# Mutating a nanobody against a Calx-beta domain protein

The target is a Calx-beta domain-containing protein from Paenibacillus, and the sequence used may represent one domain of it. The binding site spans several strands, their neighboring loops and a short helix.

Target sequence: MAVFAYSTGSVLKTAATPAEVQVTINNRTTSTQLYRVIVWDTSVGVKTPISDSNQQTVAGNNTARFSVAVGNATLTAATLFEVEIRVSDEHMAPFAELVFTPGVAGGAVRTDTIYPGQFLVNNDPNGTP

Starting nanobody sequence: QVQLQESGGGLVQPGGSLRLSCAASGDTSGIYAYGWYRQAPGHQRELVAVKKDRDRIYYTESVKGRFTISRDNARKMVYLQMNSLKPEDTAVYYCNAVKYIGEDNYVGDEAYWGQGTQVTVSS

Co-folded model of the target and the binder:
Amino acid sequence: MAVFAYSTGSVLKTAATPAEVQVTINNRTTSTQLYRVIVWDTSVGVKTPISDSNQQTVAGNNTARFSVAVGNATLTAATLFEVEIRVSDEHMAPFAELVFTPGVAGGAVRTDTIYPGQFLVNNDPNGTP
Amino acid sequence: QVQLQESGGGLVQPGGSLRLSCAASGDTSGIYAYGWYRQAPGHQRELVAVKKDRDRIYYTESVKGRFTISRDNARKMVYLQMNSLKPEDTAVYYCNAVKYIGEDNYVGDEAYWGQGTQVTVSS
């Protein structure tokens, strides 16, 4: 089974800054497809999962959403994290929005948007989503 | 829906100790991380400690070596042992839990908060 992995790479975050992740996946095929979203803590050498959707399905011509809430303390603790989106077809269109809320009063909210063409993409013909 | 209730706050002298407790009730299936935050007057709520599992524990730098987060899964309790307390630790302490949710074409997590317990470190 072919797997297409989309990755933001490691995203830098000031320590203890609250953050939120929103992922939308658009299944542009006519059949049910598989997806999995993993948000990795990459703050140290070993990657560990912050949040993992596990394997999920999305019907043809439908969309799916995955989120990590701003109250997720493990994400807040991370100084580097990665959003990885694994899909079963290359015609799935992932979108990610990363929202950072400052830890001081009056600080500006920062939002990073990652459109489908901005991810690093790997093909793994022997992988699983 | 999850309810969190903190207890164990109070007034303590510098150098003293307190143990905060947080009881989780309601639909607690799917909770995979607990944390403690604090908020001092005029400051934003800040992360103090989070525990996901035995090996993935975070403490903010100012409390490392002094505070310990622990869990009792059977009793659905989480604790924050606070030693060597300083005036700078004065704050309302909030328990936090993160629960995995999934419905229809939406999968993710949800965060729950307690109402807070006051800790005051003063001579």

Residues are numbered sequentially along each chain, without an antibody numbering scheme, and belong to the nanobody unless assigned to the target. All structures and binding effects described here are predicted by computation, not measured in a laboratory. Each variant is compared with the parent sequence, the best design up to that point.

1. The variant Y32N, V50I, N96H strongly underperforms in silico. In the parent sequence, Y32 of CDR1 hydrogen-bonds to target N72, V50 of CDR2 rests against target A73, and N96 of CDR3 hydrogen-bonds to the backbone of target G71. The variant has no reliable pose, so the loss cannot be traced to one mutation.

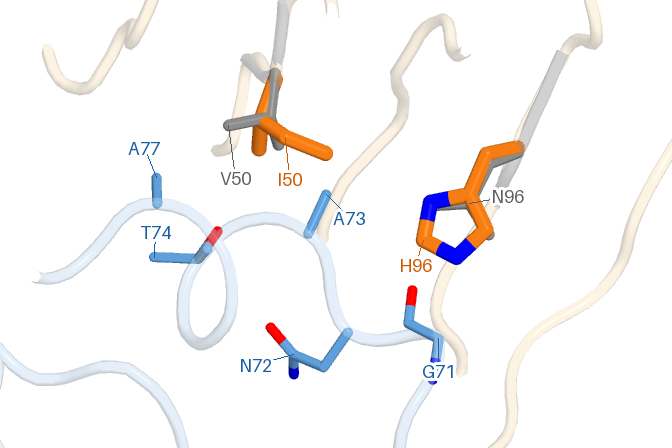
V50I and N96H near target G71–A73, with the variant laid onto the earlier pose, old side chains in gray, new ones in orange and target residues in blue. These views use one predicted model apiece and draw its polar contacts as dashes; a bond that most other predictions lack is treated as absent in the text.

2. With R56K, Y100F and Y106R, predicted affinity is much lower. R56 of CDR2 originally touches target T48 and bonds to the target's P49 backbone. In CDR3, Y100 hydrogen-bonds to target S53 and Q56, while Y106 lies against target R65 and bonds to target S67. Placing arginine beside target R65 could cause repulsion, but no dependable pose is available to check this.

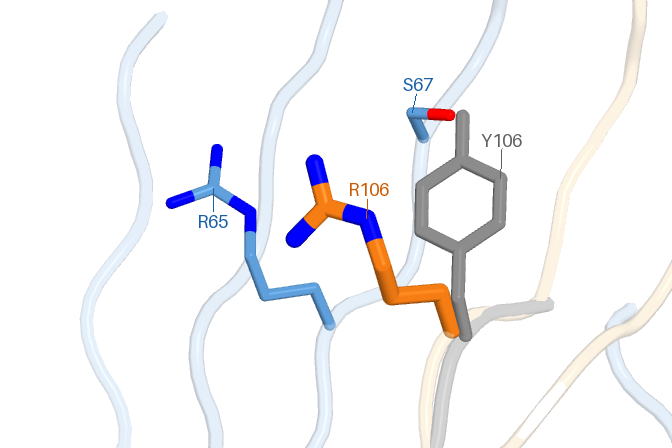
Y106R beside target R65 and S67.

3. Combining R56Q with Y106I makes binding far less likely, by the model. Glutamine removes the charge near target T48 and P49, and isoleucine lacks a hydroxyl for target S67. Either could matter, as the complex again cannot be placed with confidence.

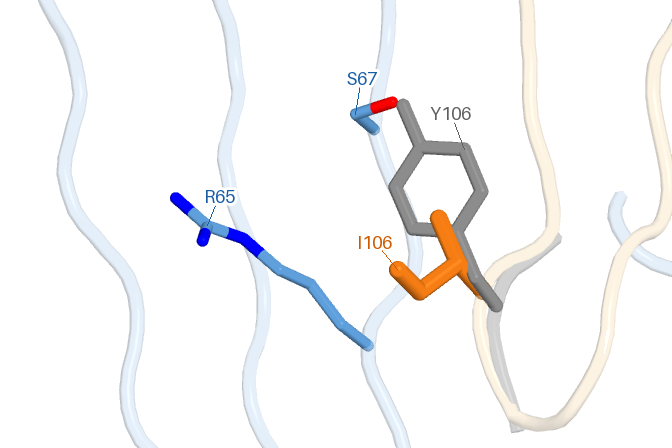
Y106I with target R65 and S67.

4. V50E, V98T and Y106H together are expected to reduce affinity. H106 preserves the tyrosine's contacts, and E50 adds a hydrogen bond to the target's A73 backbone. However, T98 in CDR3 gives up valine's packing on target N72. The pose shifts, and framework residues Y37 and L47 lose contacts with the target helix, which may outweigh the new bonds.

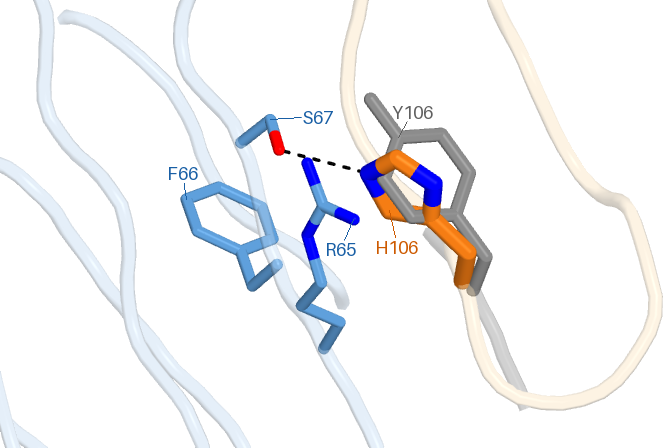
Y106H next to target R65, F66 and S67.

5. The pair Y100W and Y106G underperforms in silico. W100 trades hydrogen bonds for packing against target D52, S53 and F66. G106, having no side chain, loses the bond to target S67 and only grazes target R65, a plausible but unisolated cause.

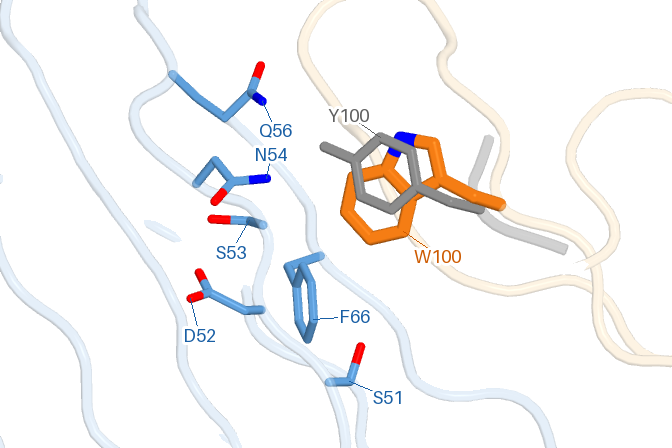
Y100W among target D52, S53, Q56 and F66.

6. G102I, in CDR3, is expected to enhance affinity and enters the parent sequence. Glycine makes no lasting target contact, isoleucine only brushes target Q56, and R56 loses its packing on target T48. These contacts do not explain the gain, though replacing glycine may stiffen the loop favorably.

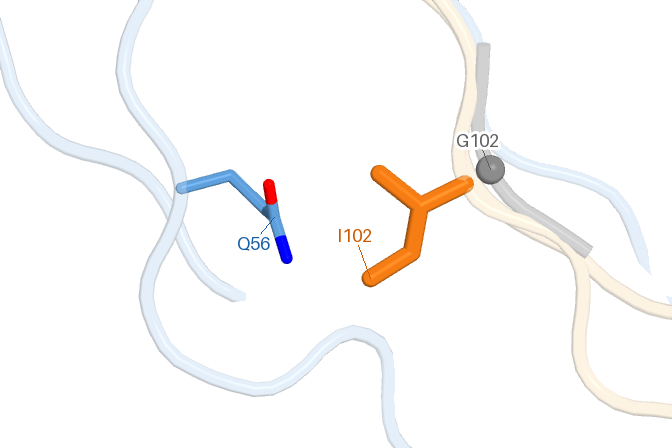
G102I near target Q56.

7. Predicted affinity is far lower for V50L, Y100T and Y106E. The mutations enlarge the side chain facing target A73, remove the ring that now reaches target S53 and N54, and replace the ring against target R65 with an acid. No trustworthy pose emerges, despite the opportunity for a salt bridge.

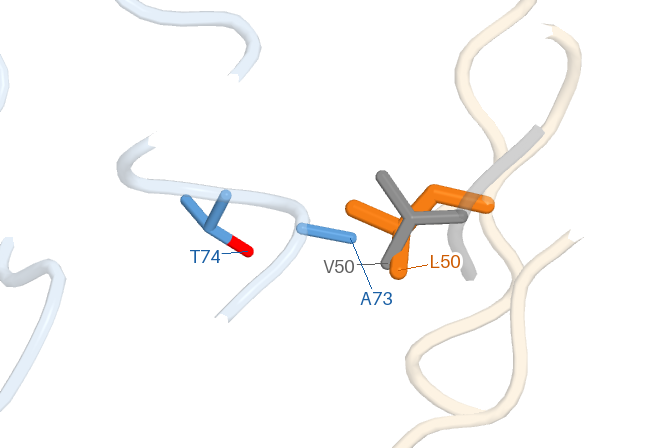
V50L facing target A73 and T74.

8. The variant Y58G, I102W, D109E is much less likely to bind, by the model. In CDR3, E109 retains aspartate's contacts with target S67–A69 and N72, and W102 remains peripheral. In CDR2, glycine removes the packing of Y58 on target A77. The pose moves and Y37 and L47 also lose helix contacts, suggesting that this hydrophobic patch helps seat the nanobody.

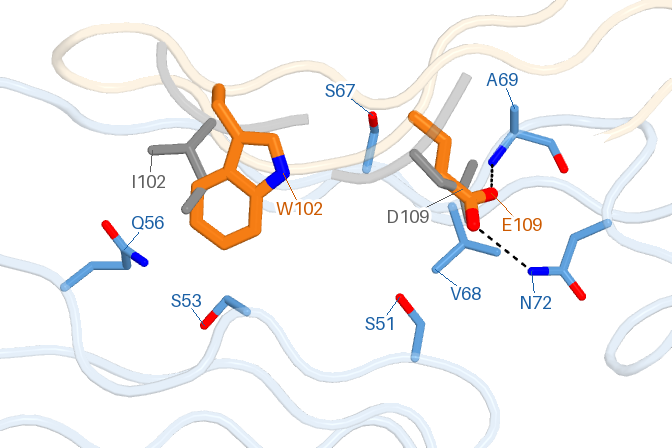
D109E and I102W with target Q56, S67–A69 and N72.

9. V98N with A111V leaves predicted affinity essentially unchanged, and the parent sequence stays. N98 contacts target N72 as valine does, while V111 in CDR3 extends alanine's contact with target G71 to target A69 and N72. Lost packing by Y100 and Y106 may offset this.

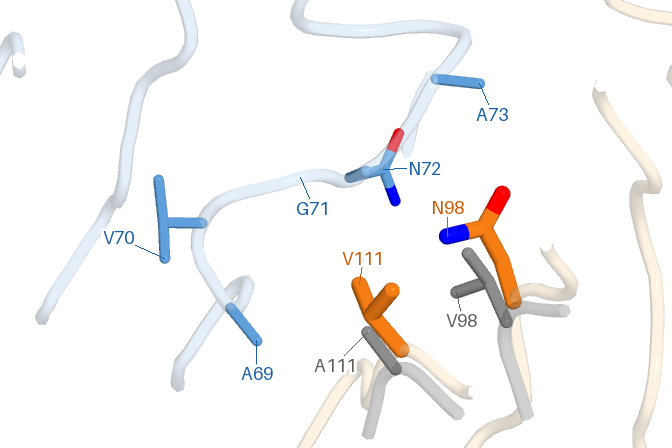
A111V and V98N along target A69–A73.

10. The variant carrying K52R and E103R underperforms by a wide margin in silico. K52 in CDR2 hydrogen-bonds to the target's P49 backbone, whereas R52 makes only glancing contacts here. Position 103 in CDR3 has no stable target contact either way, so any effect of its charge reversal is probably indirect.

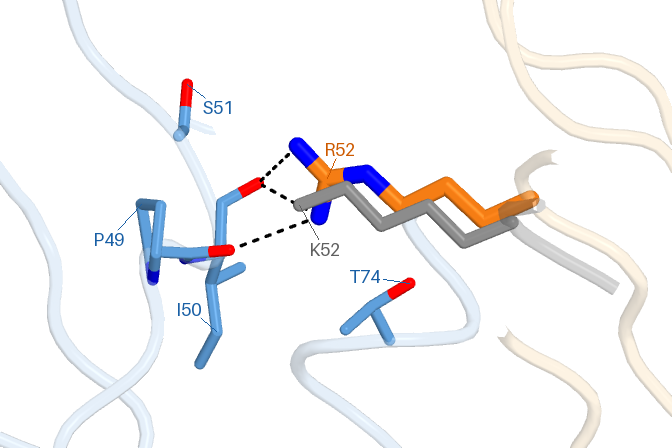
K52R near target P49–S51 and T74.

11. I101V performs about as well as the parent sequence in silico and is not retained. Neither side chain at this CDR3 position engages the target steadily, which may explain why losing a methyl group matters little.

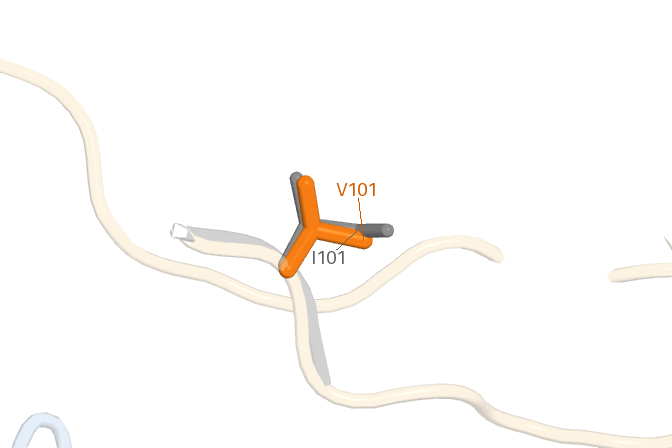
I101V, with no target residue close enough to be drawn.

12. Predicted affinity is lower with I102Q and V107N. Q102 gains a hydrogen bond to target Q56, and N107 gains one to target Y35 while keeping its backbone pairing with target R65 and S67. Yet valine's packing on target S53 and F66 disappears. Polar bonds may be poor compensation for nonpolar contact at this CDR3 position.

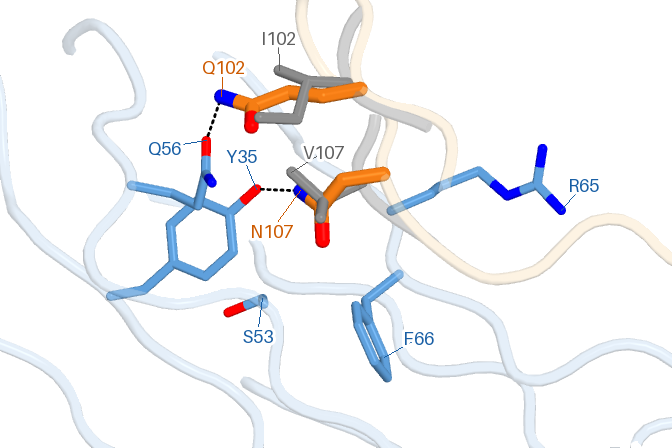
V107N and I102Q among target Y35, Q56 and F66.

13. V98L, I102Q and N105R are together expected to reduce affinity sharply. L98 touches target G71 as well as N72, Q102 stays marginal, and R105 in CDR3 keeps its backbone bond to target R65. The pose nevertheless shifts, breaking the Y32 bond to target N72 and contacts with target A73 and A77. Which mutation drives the movement is unclear.

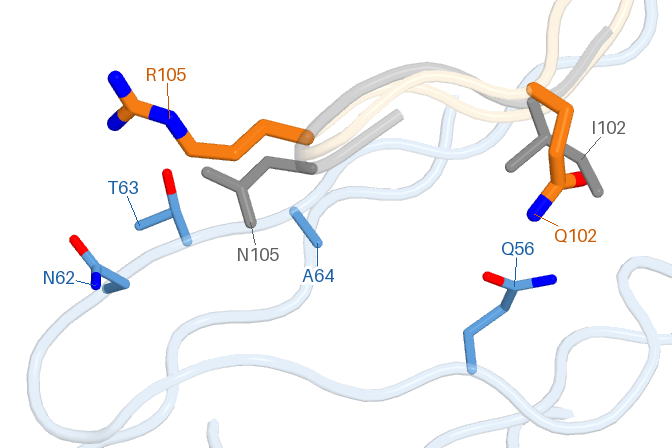
N105R and I102Q near target Q56 and N62–A64.

14. By the model, Y100H with G108N is far less likely to bind. In the parent sequence, Y100 bonds to target S53 and N54, and G108 in CDR3 skims target F66 and S67. A side chain at 108 might crowd the paired strands, but the pose is too uncertain to tell.

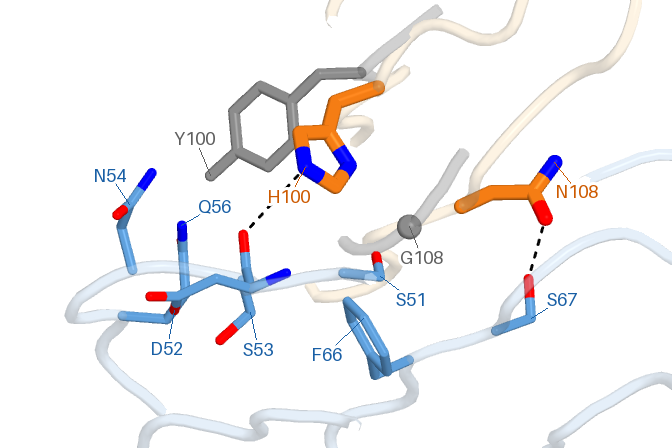
Y100H and G108N near target S53, N54, F66 and S67.

15. A111R alone gives much lower predicted affinity. Alanine sits against target G71, whereas arginine contacts target A69 in a displaced pose, with Y37 and L47 losing their packing on target A73 and T76. A long, charged side chain apparently fits poorly where alanine or valine is accommodated.

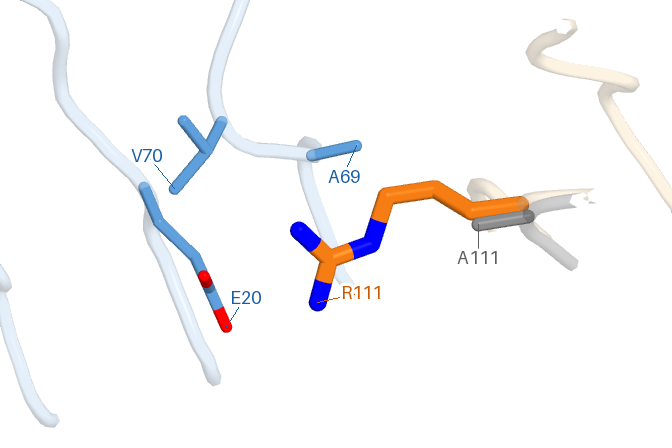
A111R near target E20, A69 and V70, with the old binder laid onto the new pose.

16. Y100I with A111V outperforms the parent sequence in silico, and both are carried forward. I100 abandons tyrosine's hydrogen bonds and only lightly touches target D52 and S53, while V111 keeps the contact with target G71. The contacts offer no clear reason for the gain, but they suggest that those bonds are dispensable.

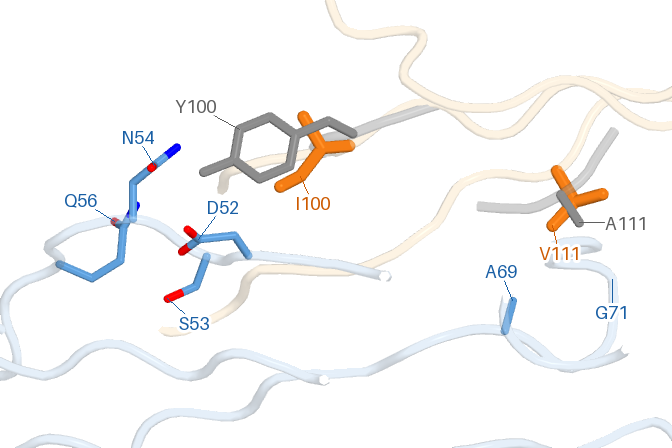
Y100I and A111V with target D52, S53, A69 and G71.

17. Y32S, K52R and V98N together are expected to enhance affinity, and all are kept. S32 relinquishes tyrosine's bonds to target S51 and N72, while D109 gains a bond to target S51 and backbone pairing with target A69. R52 exchanges lysine's current salt bridge with target D41 for hydrogen bonds to target T48 and P49, and N98 still contacts target N72. The smaller residue at 32 may let its neighbors settle. K52R and V98N both appear earlier without benefit, so context probably matters.

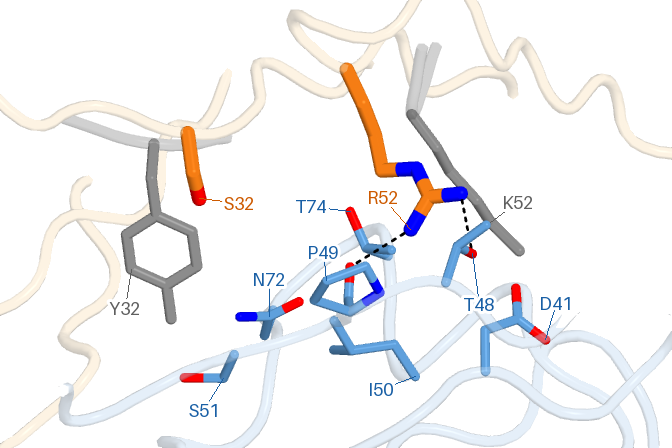
K52R and Y32S near target D41, T48–S51 and N72.

The best design carries Y32S, K52R, V98N, Y100I, G102I and A111V. It far outperforms the starting nanobody in silico, and its interface is predicted with confidence.

Final sequence: QVQLQESGGGLVQPGGSLRLSCAASGDTSGISAYGWYRQAPGHQRELVAVKRDRDRIYYTESVKGRFTISRDNARKMVYLQMNSLKPEDTAVYYCNANKIIIEDNYVGDEVYWGQGTQVTVSS

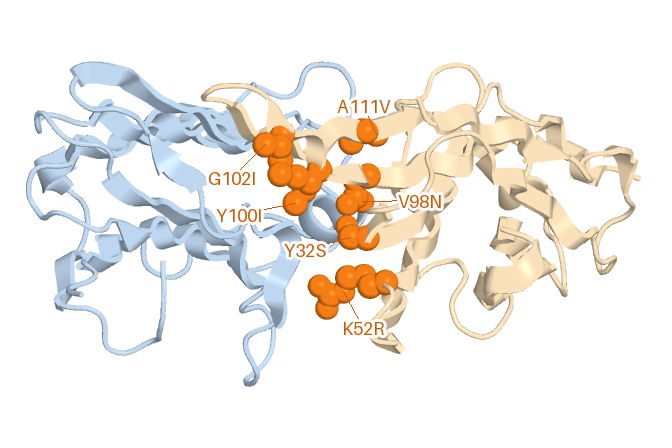
The final complex, with the target in pale blue, the binder in pale orange and side chains differing from the start as orange spheres.

The predictions favor a CDR3 that pairs with the target's R65–A69 strand through the backbones of N105, V107 and D109. They favor a compact nonpolar side chain at 107 against target F66, tyrosine at 106 over target R65 and S67, and aspartate at 109 bonding to target S51 and N72. The target helix, at A73, T76 and A77, is best covered by the nonpolar and aromatic surfaces of Y37, L47, V50 and Y58. Around these, N96 and N98 meet target G71 and N72, R52 donates hydrogen bonds to target T48 and P49, and framework Q44 rests on target G103 and V104.

At the edges, the model favors isoleucine at 102 and, in combination, serine at 32, isoleucine at 100 and valine at 111. Arginine at 111 is the clearest choice to avoid. Replacing V50 or Y106 also coincides with lower predicted affinity every time, although always alongside other mutations. Added hydrogen bonds do not appear to repay the loss of packing against the target's helix or strand.